The target is a protein annotated as ribulose-bisphosphate carboxylase from Ochrophyta, possibly just one domain of it. Its site combines two helical patches, neighbouring loops and a little strand. The binder is a nanobody, numbered sequentially along its chain.

Target sequence: MPLVKLFAQKTLSKPINLSSLQSKLCAIWNTKPNTTKLILTRVDDWTDESFQEDVYVDIRAYGKPERTREMVLDGMNKVQDAFKTEGLIANVRLETYEGERYFHVPPKET

Starting nanobody: QVQLVESGGGLVQVGGSLRLSCVVSGSPFELQPAGWYRQAPGKRREMVADIYTSGGTKYAGSVKGRFTISRDNAKKTSYLQMNNVKPEDTGVYYCRLGLFNAYWGQGTQVTVSS

Modelled complex:
Amino acid sequence: MPLVKLFAQKTLSKPINLSSLQSKLCAIWNTKPNTTKLILTRVDDWTDESFQEDVYVDIRAYGKPERTREMVLDGMNKVQDAFKTEGLIANVRLETYEGERYFHVPPKET
Amino acid sequence: QVQLVESGGGLVQVGGSLRLSCVVSGSPFELQPAGWYRQAPGKRREMVADIYTSGGTKYAGSVKGRFTISRDNAKKTSYLQMNNVKPEDTGVYYCRLGLFNAYWGQGTQVTVSS
């Protein structure tokens, strides 16, 4: 399950619709709706002005050998397009992890 | 529910041609990379061809110049055109759809005979 962290400056006036973006990303992942968690962090400022972006998008996803570099870049371009349809210029980065180095303790049941 | 249905497999003579089809339902096909893989008995499933949402393609060295992958987003279908087939092309051919959550067809047998 990919984790998607979004960073935007507090001064950004454009709306960010997390539910709509989540649905679009799930379609790109080819997964059931609501299977991707999006976390939005609003920040005071950032230092790199080399790109003109509204949102910095940091994706962590499980790696598999059959996912080639070209296939991942193809998917990242679709993610960028999804933000563009929402009126947002996205700077998209993605890093993969191997299952042996991924650990999760779910919330305990009450 | 996502379904991938392969068709077009069968018996083909060495040097002949065969066209495989994979019809997809229950998925936004146009947003997904697609591919064809094959498996000979006792071997691992291996990539034959990939086609990206951009239309870009990639082929295994053993089939380059003989096989062509294509897609029709309106029909939610991917195709593998197999030309000048060789005995080593014998195996079960599977279509694949998706980047992170990949789906596979049930497979269609291709047998190359002399």
């Amino acid at each position: 399950m990919p984790l998607v962290k979004l960073f935007a400056q507090k001064t950004l006036s454009k709306p960010i619709n997390l539910s709509s973006l989540q649905s679009k990303l799930c379609a790109i992942w080819n997964t059931k709706p609501n299977t991707t968690k999006l976390i939005l962090t609003r920040v005071d400022d950032w230092t790199d002005e080399s790109f003109q972006e509204d949102v910095y998008v940091d994706i962590r996803a499980y790696g598999k050998p059959e996912r080639t570099r070209e296939m991942v870049l193809d998917g990242m371009n679709k993610v960028q397009d999804a933000f563009k349809t929402e009126g947002l210029i996205a700077n998209v980065r993605l890093e993969t992890y191997e299952g042996e180095r991924y650990f999760h303790v779910p919330p305990k049941e009450t | 529910q996502v379904q991938l249905v392969e068709s077009g497999g069968g018996l083909v003579q060495v040097g002949g041609s065969l066209r495989l089809s994979c019809v997809v339902s229950g998925s936004p096909f146009e947003l997904q990379p697609a591919g064809w893989y094959r498996q000979a008995p006792g071997k691992r499933r291996e990539m034959v061809a990939d086609i990206y949402t951009s239309g870009g393609t990639k082929y295994a060295g053993s089939v380059k110049g003989r096989f062509t992958i294509s897609r029709d987003n309106a029909k939610k279908t991917s195709y593998l055109q197999m030309n000048n087939v060789k005995p080593e092309d014998t195996g079960v051919y599977y279509c694949r759809l998706g980047l992170f959550n990949a789906y596979w067809g049930q497979g269609t047998q291709v047998t190359v005979s002399s």

The nanobody's CDR1 lies against target residues Ala27 to Asn30, CDR2 against the helix bearing Glu70, Met71 and Asp74, and CDR3 around Trp29 and Arg67. Nothing was assayed; all structures and binding effects are model predictions. Each trial changes the reference, meaning the best design so far. Changed residues are always the binder's, and their partners the target's.

Q: In trial 1, what is the predicted binding consequence of Asp50 to Phe with Tyr52 to Asn?

A: Greatly reduced predicted binding. In CDR2, Asp50 only grazes Met71, but Tyr52 rests on Glu70, Met71 and Asp74. The variant has no reliable pose, perhaps because small, polar Asn cannot replace the ring's broad surface.

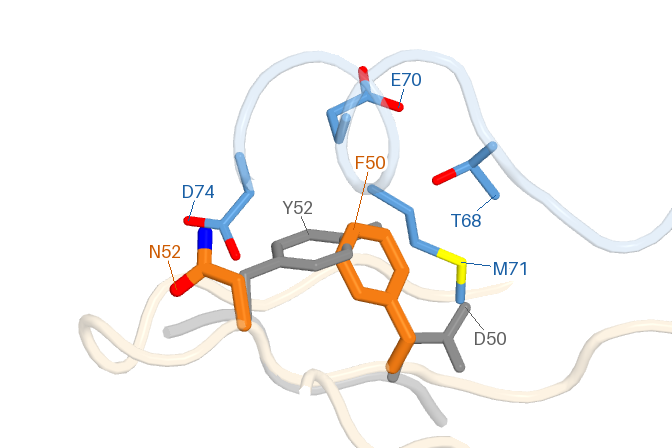
Tyr52 to Asn and Asp50 to Phe near Glu70, Met71 and Asp74, with old side chains gray, new ones orange and target residues blue. These views use one predicted model apiece and draw its polar contacts as dashes; the text follows the consensus of the predictions, so the two can differ.

Q: Is weaker binding predicted in trial 2, with Tyr52 to Pro and Ser54 to Ala?

A: Yes, it is predicted to be much weaker. Pro removes the same ring and constrains the CDR2 backbone, while Ala removes a hydroxyl from a residue skimming Asp74. Either could matter, and no convincing complex emerges.

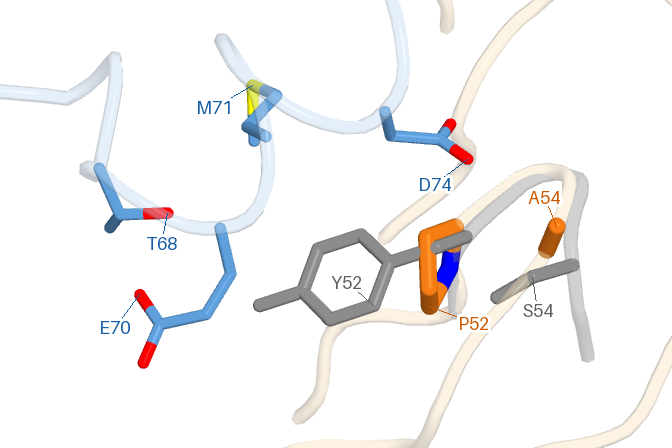
Tyr52 to Pro and Ser54 to Ala, overlaid on the reference pose near Glu70, Met71 and Asp74.

Q: Do Thr53 to Phe and Phe100 to Leu help, hurt or leave predicted binding unaltered in trial 3?

A: They hurt badly. Thr53 hydrogen-bonds to Asp74 through both backbone and side chain and touches Lys78; Phe lacks its hydroxyl. In CDR3, Phe100 nestles among Pro2, Trp29, Ala61, Arg67 and Leu94. The variant's placement is uncertain, and neither change can be singled out.

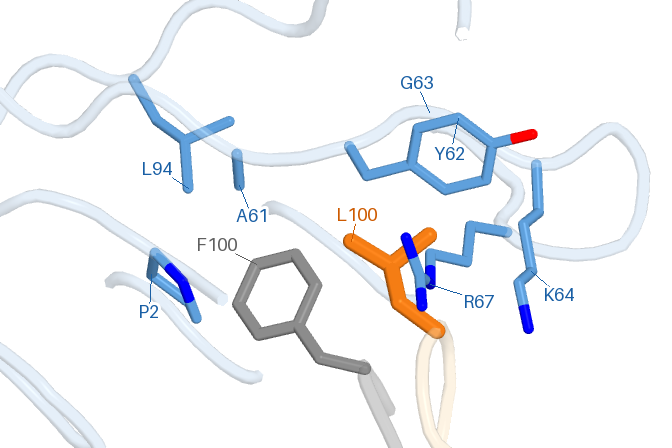
Phe100 to Leu, overlaid on the reference pose near Pro2, Ala61, Arg67 and Leu94.

Q: How do Asp50 to Ala and Phe100 to Leu affect computed affinity in trial 4?

A: It falls steeply, leaving no dependable pose. Asp50 contributes little contact, so suspicion falls on Leu fitting Phe100's hollow poorly, although Asp50 might support the nanobody's own structure.

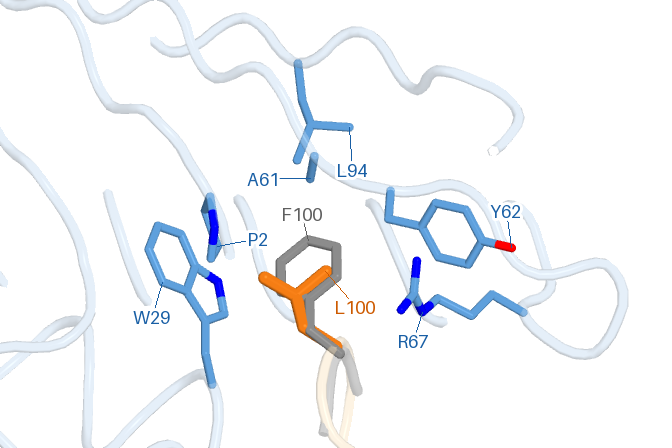
Phe100 to Leu near Pro2, Trp29, Arg67 and Leu94.

Q: What is the modelled consequence of trial 5, Asp50 to Glu with Thr53 to Asp?

A: Sharply reduced modelled binding, with no settled complex. Glu merely lengthens an acid at the interface's edge, but Asp53 would put negative charge where Thr bonds to Asp74, plausibly repelling it.

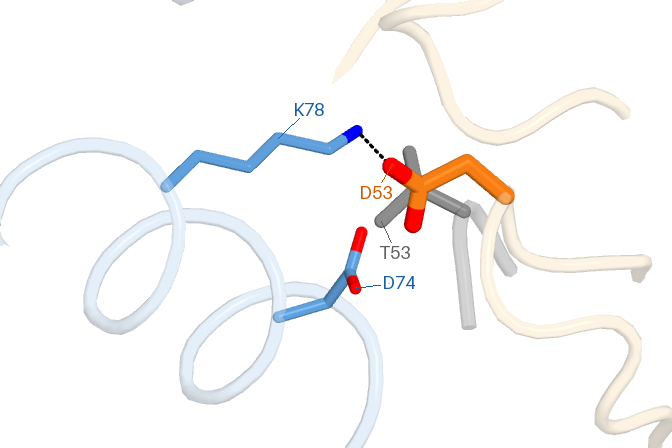
Thr53 to Asp near Asp74 and Lys78.

Q: Should Thr53 to Arg with Arg96 to Leu be expected to weaken binding in trial 6?

A: Yes, greatly, and the docking becomes uncertain. Arg53 could complement Asp74, but may be too long to reproduce Thr's bonding and is repelled by Lys78 in principle. Arg96 in CDR3 only brushes Glu66 and Met71, so contacts say little about its loss.

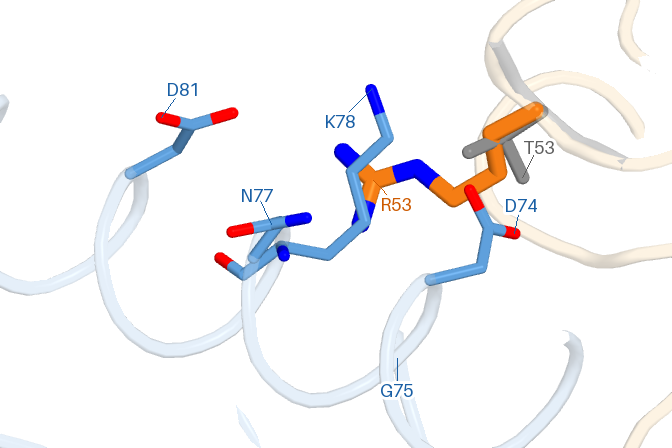
Thr53 to Arg, overlaid on the reference pose near Asp74, Lys78 and Asp81.

Q: How does the model rate trial 7, Leu31 to Asn with Asn101 to Asp?

A: It hurts considerably. Leu31 in CDR1 offers Ala27 a nonpolar surface, while Asn101 in CDR3 bonds to the Asn30 backbone and touches Thr31. No trustworthy pose remains, possibly because Asn is too polar and Asp cannot donate a hydrogen bond.

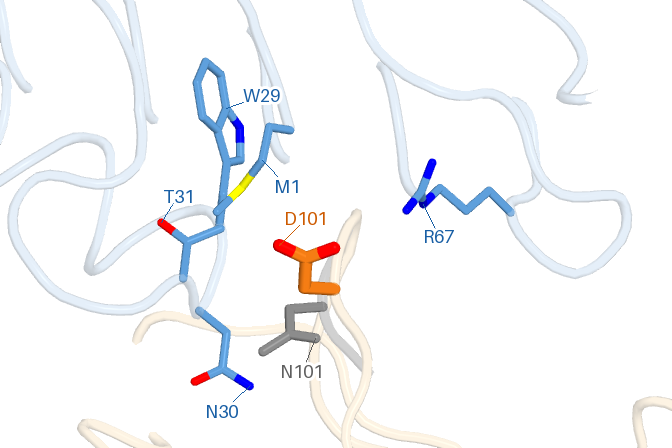
Asn101 to Asp near Trp29, Asn30 and Thr31.

Q: What effect on predicted affinity do Asn101 to Tyr and Tyr103 to Trp have in trial 8?

A: Predicted affinity decreases. Both original CDR3 side chains hydrogen-bond to the Asn30 backbone. Bulkier replacements may crowd that loop, though the model cannot place the variant reliably.

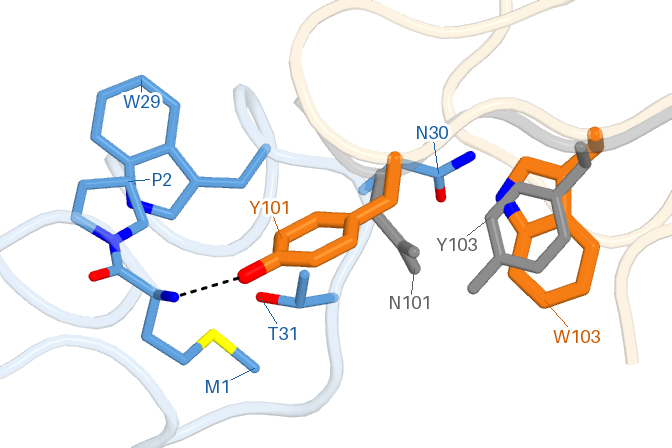
Asn101 to Tyr and Tyr103 to Trp near Trp29, Asn30 and Thr31.

Q: What is the predicted consequence of trial 9, Leu99 to Phe with Tyr103 to Phe?

A: Enhanced predicted binding, and this variant becomes the reference. Leu99 in CDR3 touches Arg67, Met71 and Val72; Phe99 instead reaches Ile28, Trp29, Met71 and Gly75, keeping the backbone bond to Arg67. The ring probably fills the space between the helices better. Phe103 gives up its hydrogen bond but still leans on Asn30. Asp50 also gains packing against Met71, and Asn101 against Asn30.

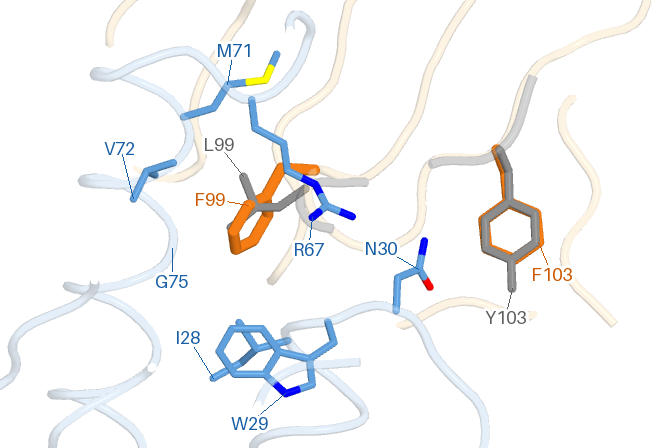
Leu99 to Phe and Tyr103 to Phe near Ile28, Trp29, Asn30 and Met71.

Q: Is weaker binding expected in trial 10, with Arg96 to Lys and Phe99 to Tyr?

A: Yes, it is expected to be far weaker, without a credible pose. Lys keeps the charge of Arg96, which scarcely meets Met71. Tyr adds a hydroxyl that may lack a partner in Phe99's largely nonpolar surroundings.

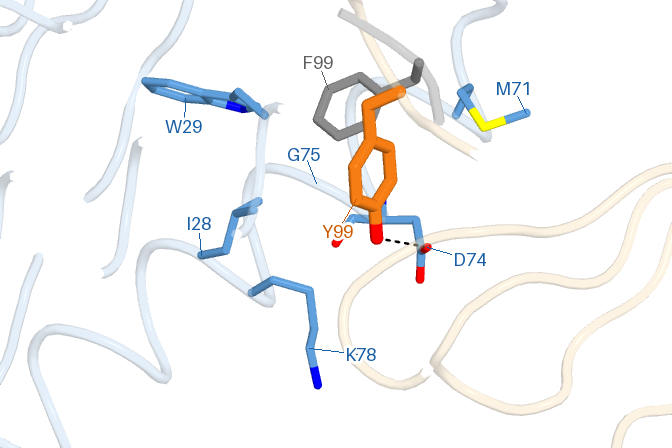
Phe99 to Tyr near Ile28, Trp29, Met71 and Gly75.

Q: In trial 11, are Arg96 to Tyr and Leu97 to Arg predicted to help, hurt or be neutral?

A: They hurt severely. Tyr96 gains packing against Met71, and Arg97, like Leu, just grazes Asn30. However, Phe99 trades Trp29 for Asp74 and Lys78, Ser27 loses its bond to Asn30, and Leu31 leaves Ala27. These wider losses seem to outweigh the local gain.

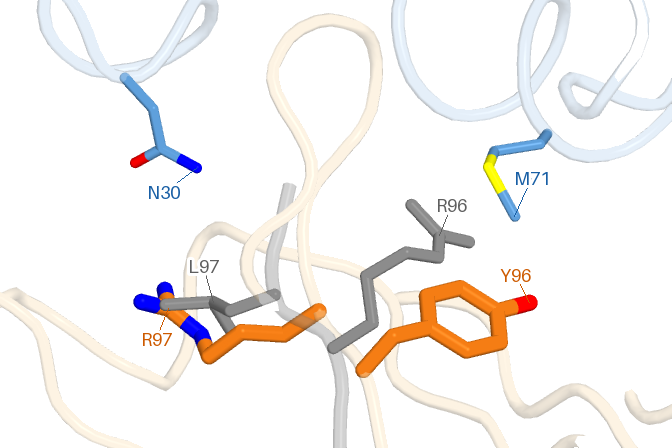
Arg96 to Tyr and Leu97 to Arg near Asn30 and Met71.

Q: How does computed affinity respond in trial 12 to Asp50 to Ser with Thr53 to Arg?

A: It drops heavily, and the pose is unresolved. Ser shortens a side chain now resting on Met71, while Arg again replaces Thr's compact link to Asp74. The repetition makes Arg53 a suspect.

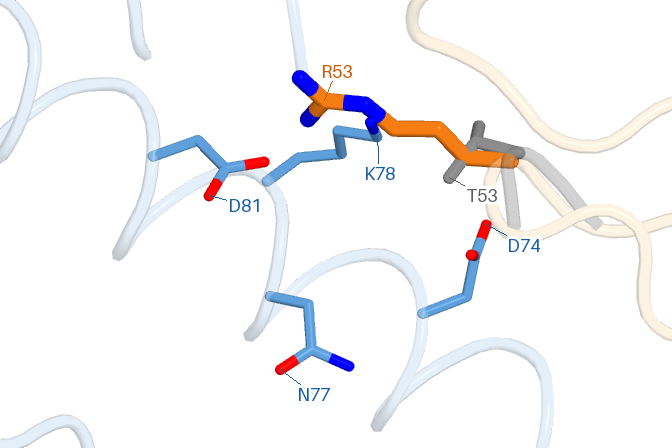
Thr53 to Arg, overlaid on the reference pose near Asp74, Asn77 and Lys78.

Q: What binding consequence is modelled for trial 13, Leu31 to Tyr with Lys58 to Ala?

A: Greatly reduced modelled binding, with no clear docking. Ala cannot form the salt bridge that Lys58 in CDR2 makes with Glu70, and Tyr may fit against Ala27 less well than Leu.

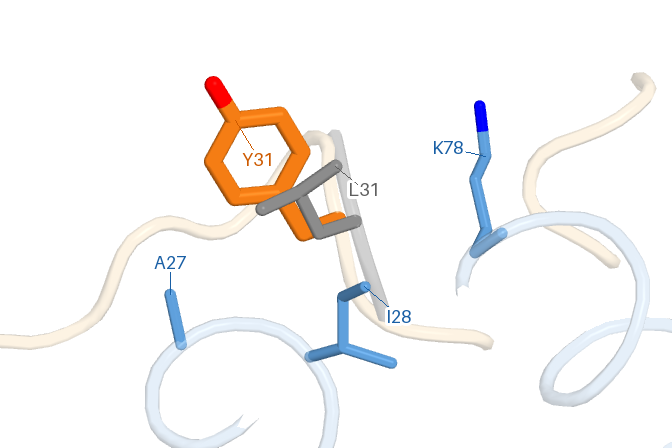
Leu31 to Tyr near Ala27, Ile28 and Lys78.

Q: Should Phe99 to Trp with Phe100 to Tyr be expected to weaken binding in trial 14?

A: No, better binding is predicted, and both changes enter the reference. Trp99 keeps Trp29, Met71 and Gly75, exchanging Ile28 for Val72. Tyr100 leaves Ala61, adds Met1 and Thr31, and hydrogen-bonds to the Met1 backbone. Both backbone bonds to Arg67 survive. The larger ring, the new bond or both may be responsible.

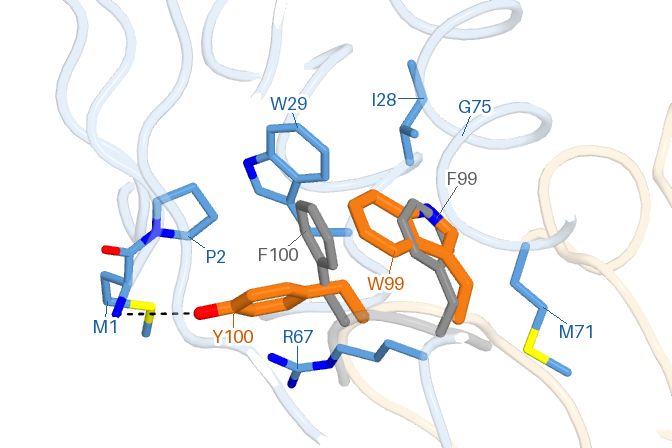
Phe99 to Trp and Phe100 to Tyr near Met1, Trp29, Arg67 and Met71.

Q: How does the model rate trial 15, Leu97 to Met with Tyr100 to Ile?

A: It helps, giving a new reference. Met97 packs against Asn30, which Leu hardly reached. Ile100 loses the Met1 bond and packs only against Pro2 and Trp29, but keeps its backbone bond to Arg67. Trp99 and Gln32 gain bonds to the Ile28 backbone, and Pro33 gains contact with Met71. A smaller residue at 100 may let its neighbours settle, so a ring appears dispensable here.

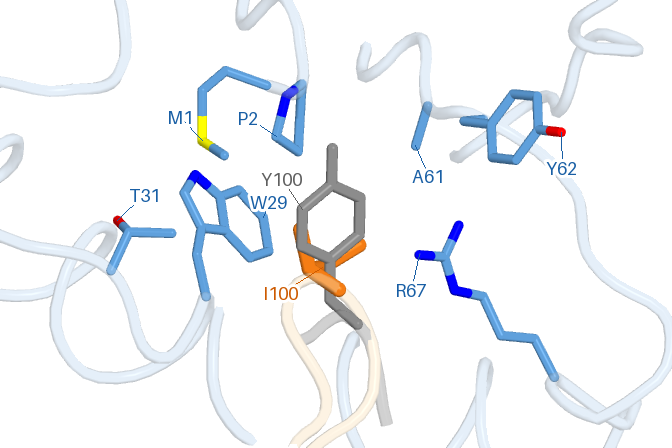
Tyr100 to Ile near Met1, Pro2, Trp29 and Arg67.

Q: What do Tyr52 to Phe and Thr53 to Arg do to predicted affinity in trial 16?

A: It decreases greatly, leaving no reliable complex. Phe retains the ring that covers Glu70, Met71 and Asp74, so disrupting Thr53's bonding to Asp74 is the likelier cause, though Tyr's hydroxyl may matter too.

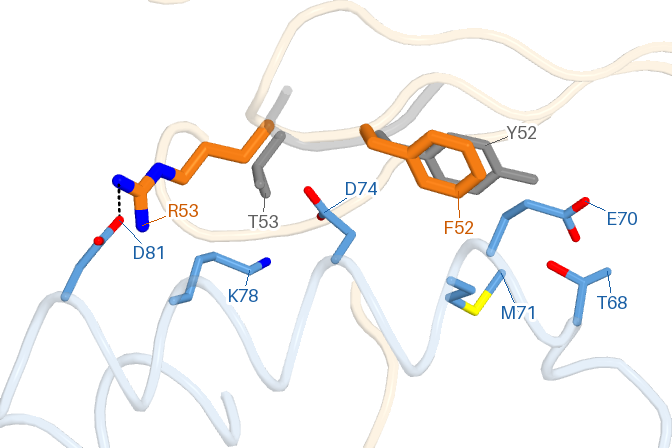
Tyr52 to Phe and Thr53 to Arg near Glu70, Met71, Asp74 and Lys78.

The best design comes from trial 15 and carries Met97, Trp99, Ile100 and Phe103. Its predicted binding is far better than the starting nanobody's, with moderate confidence in the interface.

Final nanobody: QVQLVESGGGLVQVGGSLRLSCVVSGSPFELQPAGWYRQAPGKRREMVADIYTSGGTKYAGSVKGRFTISRDNAKKTSYLQMNNVKPEDTGVYYCRMGWINAFWGQGTQVTVSS

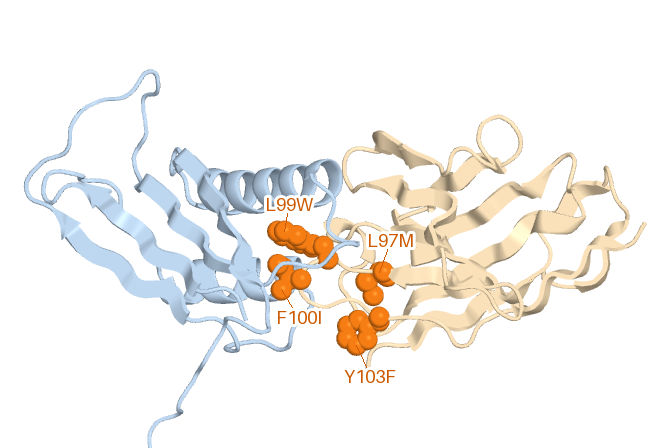
The final complex, with the target pale blue, the binder pale orange and side chains differing from the start as orange spheres.

Since changes always came in pairs, individual preferences remain inferences. The predictions favor a large, mostly nonpolar ring at binder position 99, with Trp reaching target Ile28, Trp29, Met71 and Val72. Position 100 suits Ile, Tyr or Phe against Pro2 and Trp29, with both positions bonding to Arg67 through their backbones. Around target Asn30, they favor Met97, Phe103 and the hydrogen-bonding Asn101.

They also favor keeping the binder's nonpolar Leu31 against Ala27, aromatic Tyr52 over Met71, small, polar Thr53 at Asp74 and positive Lys58 beside Glu70. They discourage charge or bulk at 53, Tyr at 99, Leu at 100 and replacing Asn101. Even binder Asp50 and Arg96, despite their light contacts, are best left alone, as every variant changing either is predicted to bind far worse.